Researcher: The feature that catches my eye on this target is a tryptophan, the only one in the chain, sitting on a helix amid acidic, aromatic and glutamine side chains. The protein is a DUF309 domain-containing protein from the Bacteroidota/Chlorobiota group, and the sequence may be just one domain of it. The binder is a 79-residue helical miniprotein.
Target sequence: MIGSILIDIEEGIKLFNSSDFFAAHDYFEDLWMNAEQKDKLFFQGMVQISVASYHLTHNNLNGAQSQYIKSADKLKNYLPEYYGVNLEKLLNDADKIKRNIANHLVDYRNQIDAGLILKIDFNKK
Starting binder: MLTTEERIEKEVDKLIKEIKEYGLEFGLTMLMDFLDDYNLSKEEKILAIKIFMEKVKDEPEKFKKVLEWAEKELKRLEQ

The predicted pose of the binder on its target:
Amino acid sequence: MIGSILIDIEEGIKLFNSSDFFAAHDYFEDLWMNAEQKDKLFFQGMVQISVASYHLTHNNLNGAQSQYIKSADKLKNYLPEYYGVNLEKLLNDADKIKRNIANHLVDYRNQIDAGLILKIDFNKK
Amino acid sequence: MLTTEERIEKEVDKLIKEIKEYGLEFGLTMLMDFLDDYNLSKEEKILAIKIFMEKVKDEPEKFKKVLEWAEKELKRLEQ
């Protein structure tokens, strides 16, 4: 557990939850670059969901949807919870925004609901 | 019929075009996704990284973070 004690994801969570998605992606990317093999998919998924949320809030809906799909594929391997992150809730919430995007792309009158912008439920242990 | 190198080179060309189109700030994420998503063998990853570095070598400030990671990963894969 010494390696996992040295990993501090809390700052990345704070950046994400303040909707500073560019800074969140950058923080998780640094963790990803230095991650041990067991954690590589987790941090890759955290980078991808941050990038997706950045694209969502910068009017790139196709990029957002692509990255939400990729992040779910990585993070599902760590369900239901990893490093204090409630991944079950996060992926369920991401599914809601993925569906909202898909509906909007079919008919733009289906507005993107800003209330679906993701937040991470984190329980520091 | 394309050789392995020609096939990988085509995919790296597409990757570089996409990085420039979506924004250089996401280049590292996109390279790492490419290496993981294409089911590349260890040898194919080595080849892809070498081709990528060669194709962007004339723009080192634009690709600084990506190139730094790529050099480390190449050494790791080749040991």
How does the starting design meet that tryptophan?

Modeller: Everything here is computed, not measured: the structures are predicted, and the binding verdicts are derived from how those predicted interfaces rate. In the model, the binder's second helix does most of the work. Its Met32 lies against target Trp32. Phe26 fills a pocket formed by target Phe22, His25, Val51 and Tyr54, with Glu25 beside it on target Phe22. Asp33 and Asp36 hydrogen-bond to target glutamines, and Asp37 pairs with target Lys70 and Lys74. From the fourth helix, Lys65 reaches target Asp26, Glu29 and Asp30. This design is the first template.

Researcher: Take Leu28→Val, on the second helix. The leucine rests on target Glu29 and Met33. What happens?

Modeller: The variant scores level with the template, which stays. Valine still touches target Glu29 but no longer Met33. The shorter side chain gives up a contact that seems to count for little.

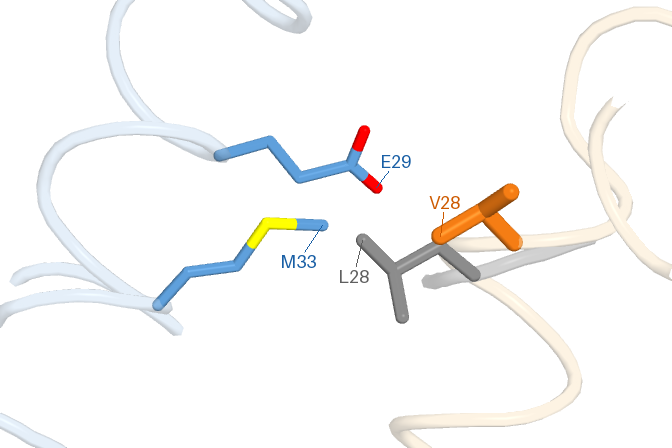
Binder Leu28→Val, with the old side chain in gray, the new one in orange and target Glu29 and Met33 in blue. In every panel, a dashed line is a polar contact in that particular model; some don't hold up in repeat predictions, and the text doesn't count them.

Researcher: Next is Tyr22→Ser, on the first helix. The tyrosine only grazes target Asn60.

Modeller: Predicted binding is essentially unchanged, and the template stays. Serine makes no lasting contact with the target, so little is lost with the tyrosine.

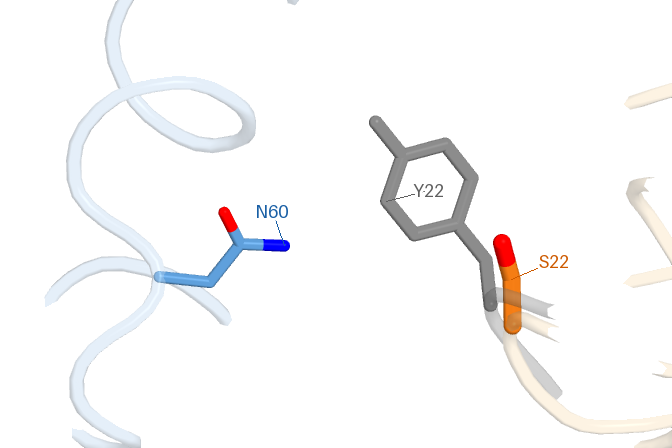
Binder Tyr22→Ser near target Asn60.

Researcher: And Lys42→Pro, on the third helix, where the lysine has no lasting contact?

Modeller: No real difference, so the template is kept. Proline doesn't touch the target either, which fits a position away from the interface.

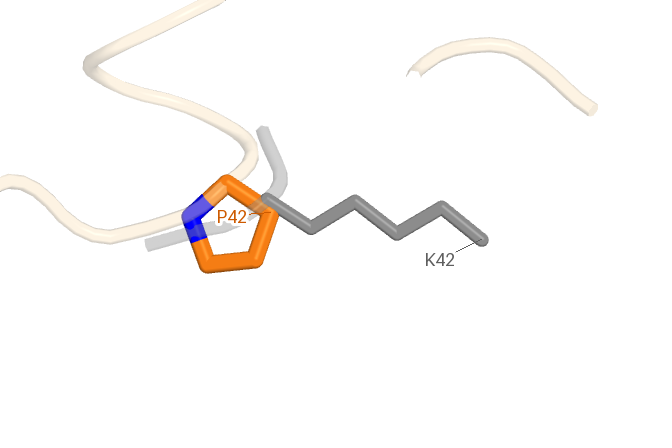
Binder Lys42→Pro, with no target residue close enough to be drawn.

Researcher: Now Phe26→Tyr. The phenylalanine sits among target Phe22, His25, Val51 and Tyr54.

Modeller: This mutation is disfavored by the calculation, and the template stands. The model no longer places the binder with confidence, so the new contacts can't be read. Tyrosine adds a polar hydroxyl to a side chain surrounded largely by nonpolar and aromatic groups, which may be the problem.

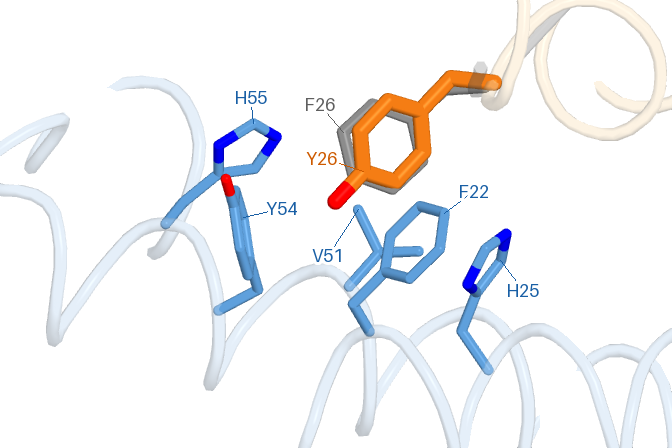
Binder Phe26→Tyr among target Phe22, His25, Val51, Tyr54 and His55.

Researcher: What about Glu25→Asp? The glutamate lies against target Phe22.

Modeller: It comes out even with the template, which remains. Aspartate keeps the Phe22 contact. Elsewhere, Asp37 loses its salt bridge to target Lys70 and Lys65 loses the one to target Asp30, while Met32 gains contact with target Met33. The acid's exact length doesn't seem critical.

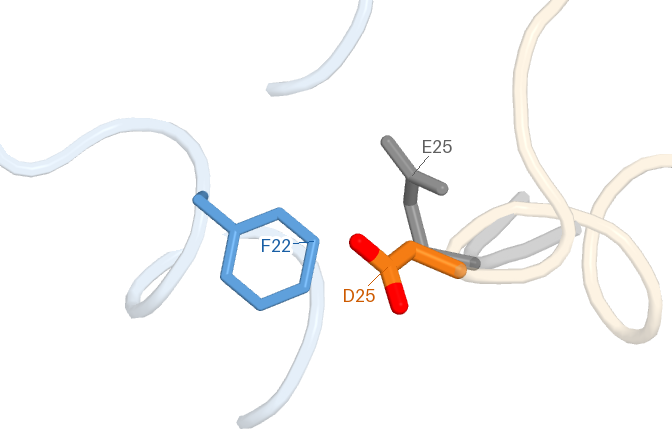
Binder Glu25→Asp beside target Phe22.

Researcher: Same position, Glu25→Gln, so the charge goes but the length stays.

Modeller: Again a tie, and the template carries on. Glutamine also stays on target Phe22, which suggests that the negative charge isn't essential here.

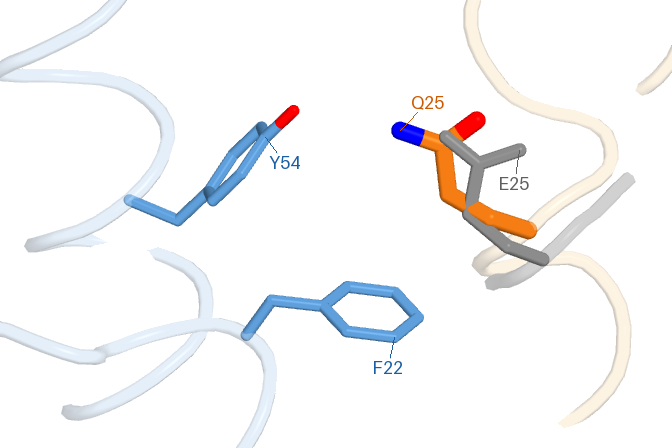
Binder Glu25→Gln near target Phe22 and Tyr54.

Researcher: Two mutations together: Met32→Glu and Lys65→Arg. The methionine covers target Trp32; the lysine bridges to target Asp26, Glu29 and Asp30 and touches Met33.

Modeller: The variant scores far below the template, which is retained. No binding pose is predicted with confidence, so there are no new contacts to interpret. Putting a charge where a nonpolar side chain met tryptophan is a plausible cause, since arginine keeps lysine's positive charge, but the pair was not separated.

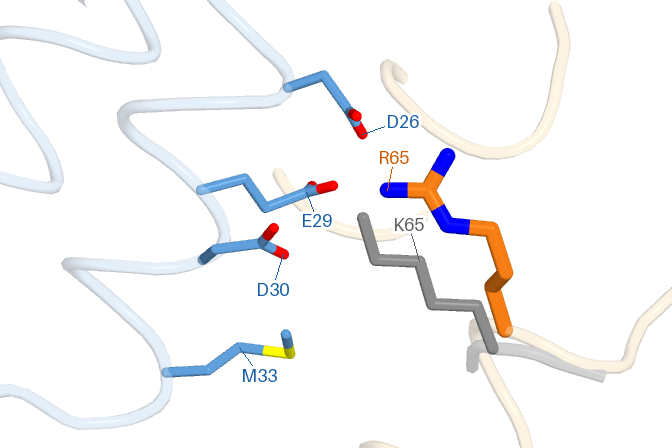
Binder Lys65→Arg, laid onto the earlier design's pose, near target Asp26, Glu29, Asp30 and Met33.

Researcher: Back to position 22 with Tyr22→Met. The tyrosine still only grazes target Asn60.

Modeller: This one is predicted to boost binding, and it becomes the new template. Methionine packs against target His55, a contact the tyrosine lacked. A flexible, nonpolar side chain appears to suit this spot better.

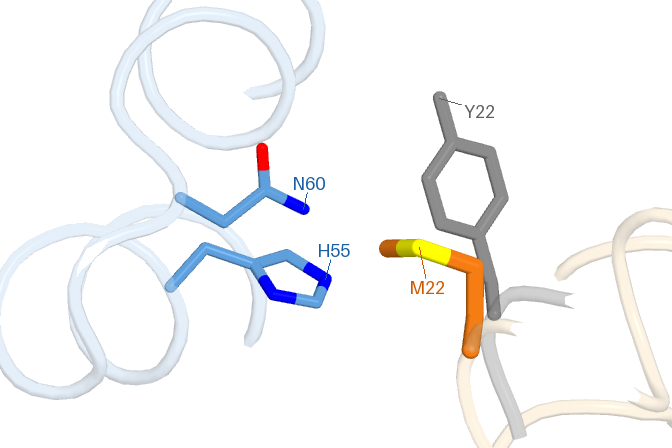
Binder Tyr22→Met near target His55 and Asn60.

Researcher: On that template, Leu28→Ile. The leucine touches target Glu29 and Met33.

Modeller: The two are nearly indistinguishable, so the Met22 template stays. Isoleucine only skims target Glu29. Around it, Thr29 gains a hydrogen bond to target His25 and Met32 reaches target Glu29, but Thr29 leaves target Val47 and Lys65 loses its salt bridges to target Asp26 and Glu29. Those gains and losses may roughly cancel.

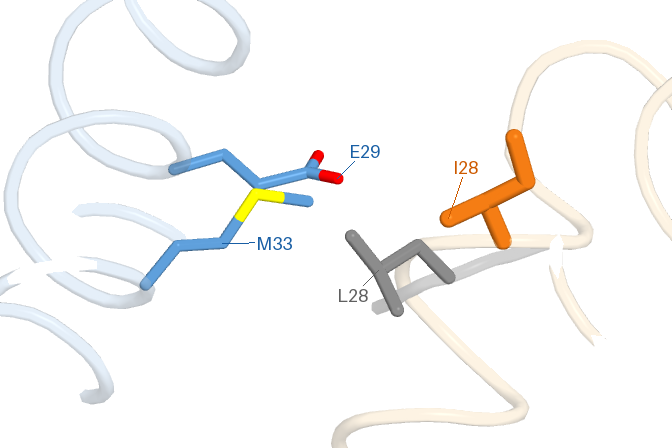
Binder Leu28→Ile near target Glu29 and Met33.

Researcher: Then Asp33→Glu. The aspartate hydrogen-bonds to target Gln44 and Gln48.

Modeller: The modelled interaction gets weaker, and the template is unchanged. Glutamate keeps the bond to target Gln48 and gains a salt bridge to target Lys70, but loses target Gln44. The added charge pairing evidently doesn't make up for the change; the contacts alone don't say why.

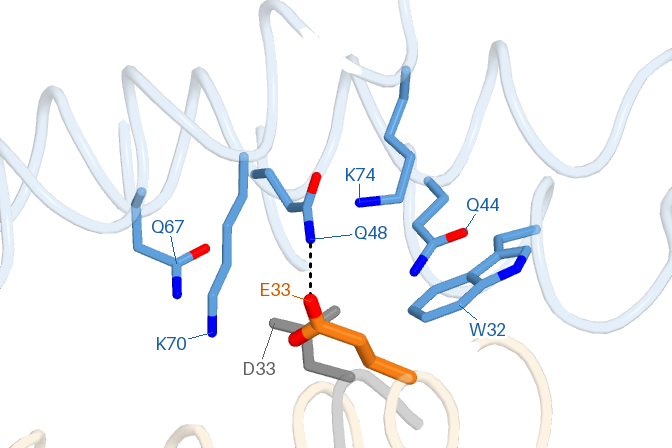
Binder Asp33→Glu near target Trp32, Gln44, Gln48, Gln67, Lys70 and Lys74.

Researcher: Glu25→Phe puts an aromatic ring where the glutamate meets target Phe22.

Modeller: It scores below the template, which holds its place. Phenylalanine still packs on target Phe22, so the listed contacts don't explain the drop.

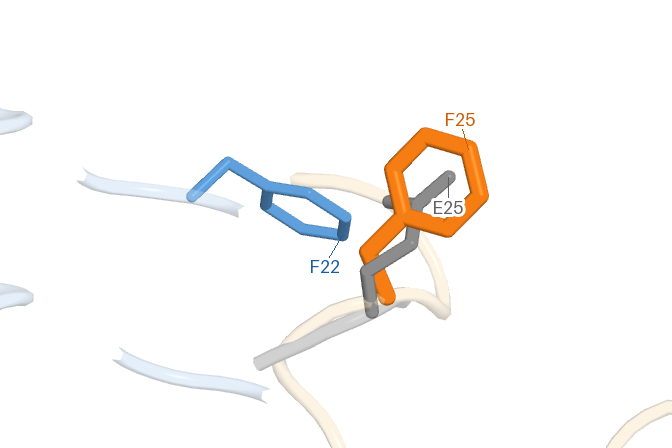
Binder Glu25→Phe beside target Phe22.

Researcher: Position 33 again, now Asp33→Leu. That removes the charge and the hydrogen bonds to target Gln44 and Gln48.

Modeller: The calculation favors it, and Leu33 joins Met22 in the template. Leucine packs on target Trp32 as well as Gln44 and Gln48. Nonpolar contact with the tryptophan may be worth more than the lost hydrogen bonds. The neighbors shift too: Thr29, for one, now hydrogen-bonds to target His25.

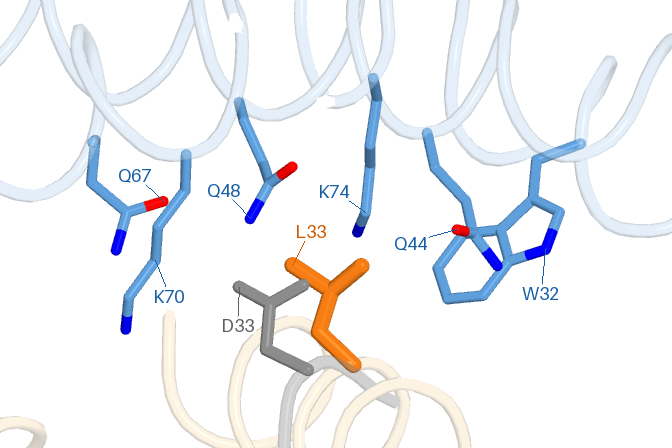
Binder Asp33→Leu near target Trp32, Gln44, Gln48, Gln67, Lys70 and Lys74.

Researcher: Another pair: Glu21→Ser and Trp69→Arg. The glutamate barely meets target Asn60, and the tryptophan has no lasting contact in this template.

Modeller: Together they make the modelled interaction stronger, and both enter the template. The backbone of Ser21 hydrogen-bonds to target Asn60, Arg69 lightly touches target Met33, and Glu18 gains a salt bridge to target Lys70. Which mutation matters more can't be told from the pair.

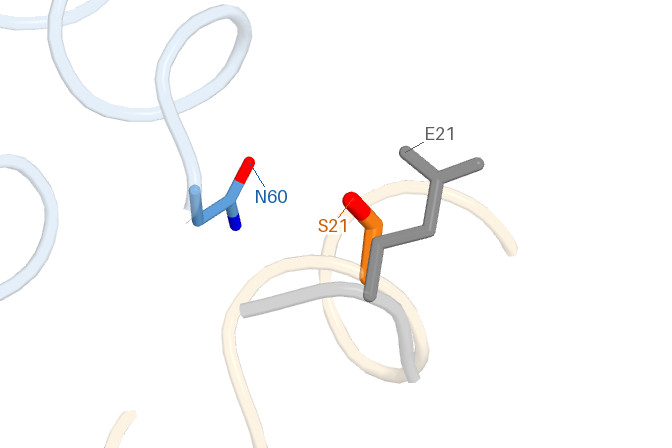
Binder Glu21→Ser near target Asn60.

Researcher: Glu25→Leu comes with Leu33→Val. Glu25 lies on target Phe22; Leu33 covers target Trp32, Gln44 and Gln48.

Modeller: Predicted binding falls sharply, so the template stays. Leu25 adds target Tyr54 to its Phe22 contact, but Val33 keeps only target Trp32, and Met22 loses its backbone hydrogen bond to target His55. Valine's smaller size could account for the lost glutamine contacts, though the blame can't be divided between the two.

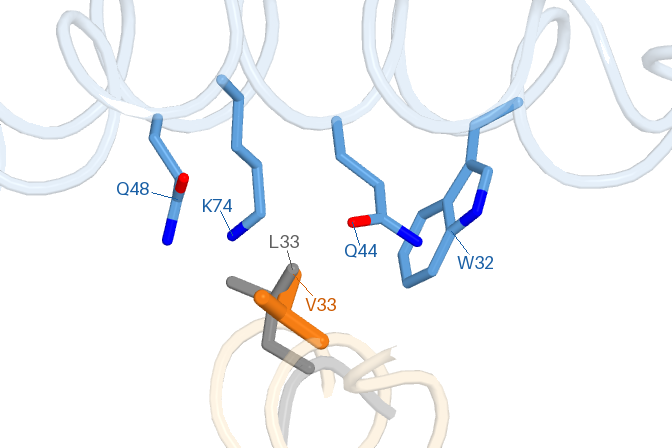
Binder Leu33→Val near target Trp32, Gln44, Gln48 and Lys74.

Researcher: Glu25→Lys alone, then, reversing the charge beside target Phe22?

Modeller: It is predicted to diminish binding, and the template remains. Lysine still packs on target Phe22 and even gains a hydrogen bond to target Tyr54. The contacts look no poorer, so they leave the loss unexplained.

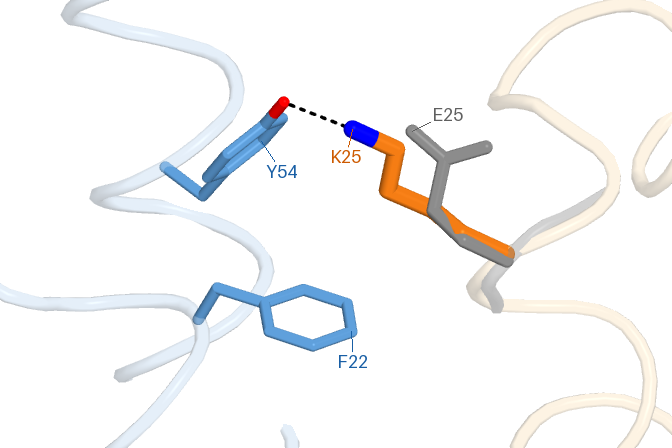
Binder Glu25→Lys near target Phe22 and Tyr54.

Researcher: And Glu25→Ile, a branched nonpolar side chain at the same place on target Phe22?

Modeller: The variant lands far below the template, which is kept. Isoleucine touches both target Phe22 and Tyr54, yet Met22 loses its backbone hydrogen bond to target His55. That loss may contribute; more nonpolar contact at position 25 clearly isn't enough.

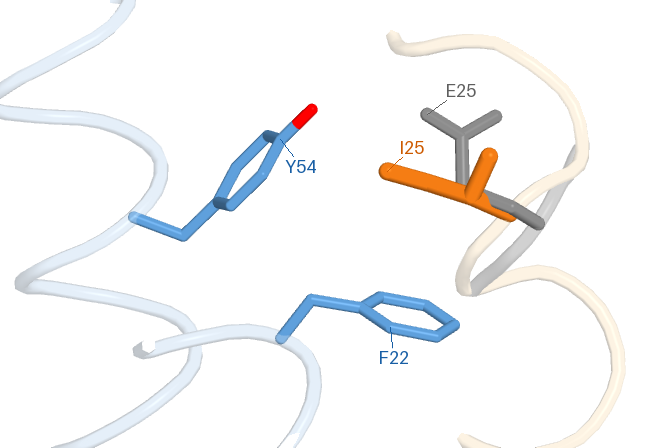
Binder Glu25→Ile near target Phe22 and Tyr54.

Researcher: Two at once: Met22→Arg and Phe26→Leu. Met22 now packs on target His55, Gly63 and Gln67 and has that backbone bond to His55. Phe26 contacts target Phe22, His25, Val51, Tyr54 and His55.

Modeller: The calculation strongly disfavors the pair, and the template stands. Arg22 turns to target Asn60 instead, while Leu26 no longer reaches target Val51 or His55. Swapping a nonpolar side chain for a charged one and losing an aromatic ring are both plausible causes, but neither is isolated.

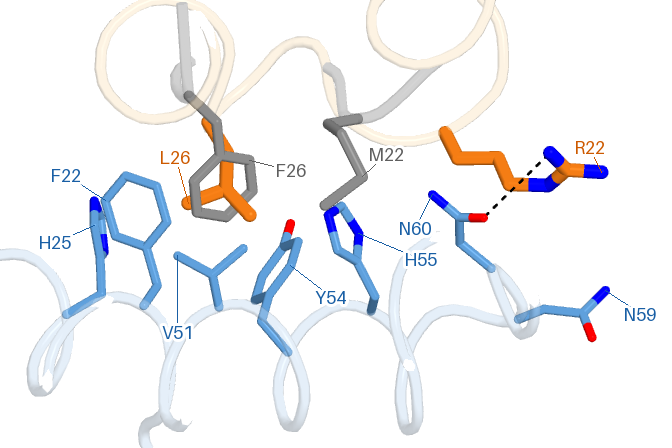
Binder Met22→Arg and Phe26→Leu near target Phe22, His25, Val51, Tyr54, His55, Asn59 and Asn60.

Researcher: Leu28→Gly strips the side chain from a position that now hardly touches target Glu29.

Modeller: It scores above the template and replaces it. Glycine itself has no lasting contact, but Thr29 now packs on target Glu29 and Arg69 forms a salt bridge with it, while Glu18 loses its bridge to target Lys70. The opposite charges of Arg69 and target Glu29 offer a likely reason. Glycine usually loosens helices, so the gain deserves some caution.

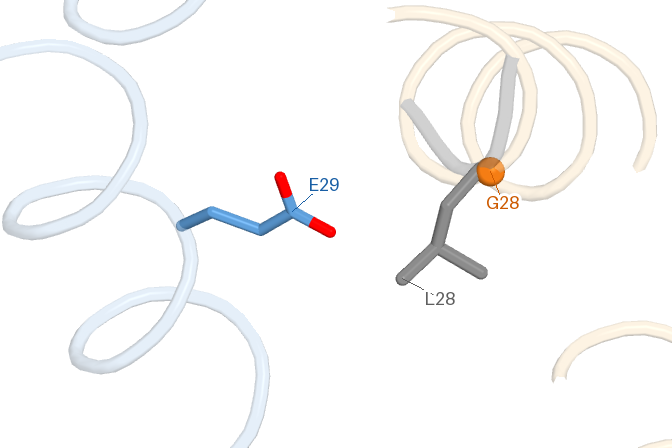
Binder Leu28→Gly near target Glu29.

Researcher: Which design stands at the end, and what does this target want from a binder?

Modeller: The overall best is the last template, carrying Ser21, Met22, Gly28, Leu33 and Arg69. It is predicted to bind far better than the starting design; whether it really binds is unknown.
Final binder: MLTTEERIEKEVDKLIKEIKSMGLEFGGTMLMLFLDDYNLSKEEKILAIKIFMEKVKDEPEKFKKVLERAEKELKRLEQ

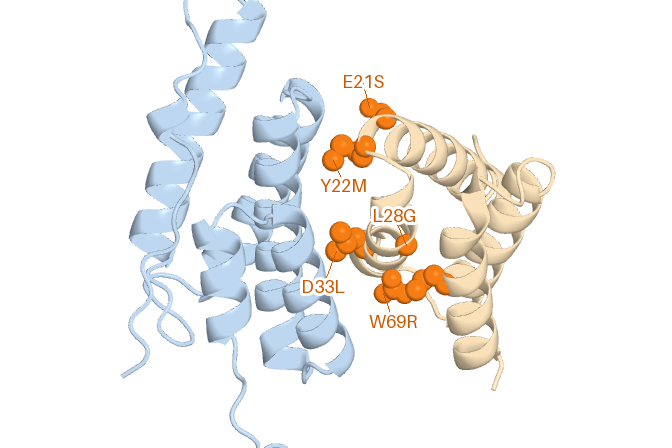
The whole final complex, with the target in pale blue, the binder in pale orange and the side chains that differ from the start as orange spheres.

Modeller: The predictions favor a nonpolar strip on the binder's second helix. Position 26 wants phenylalanine in the pocket around target Phe22, His25, Val51 and Tyr54: tyrosine does worse, and leucine fails in a pair. Position 33 wants leucine over target Trp32 and its neighboring glutamines, with glutamate worse than aspartate and valine doubtful, having been tried only in a pair. Met32 also covers target Trp32, and glutamate there appears only in a failing pair.

Position 22 favors methionine against target His55; tyrosine and serine are equivalent to each other, and arginine is suspect but not tested alone. Position 25 accepts glutamate, aspartate or glutamine, while phenylalanine, lysine and isoleucine all score lower, so contact with target Phe22 is no guide by itself. At position 28, valine and isoleucine change nothing and glycine helps, which argues against relying on a side chain there.

Around the edges, charge and polarity have a place. Asp36 bonds to target Gln44, Asp37 pairs with target Lys74, and Arg69 pairs with target Glu29. The two aspartates were never varied, so their value is inferred from contacts alone, and the benefit of Ser21 and Arg69 belongs to them as a pair.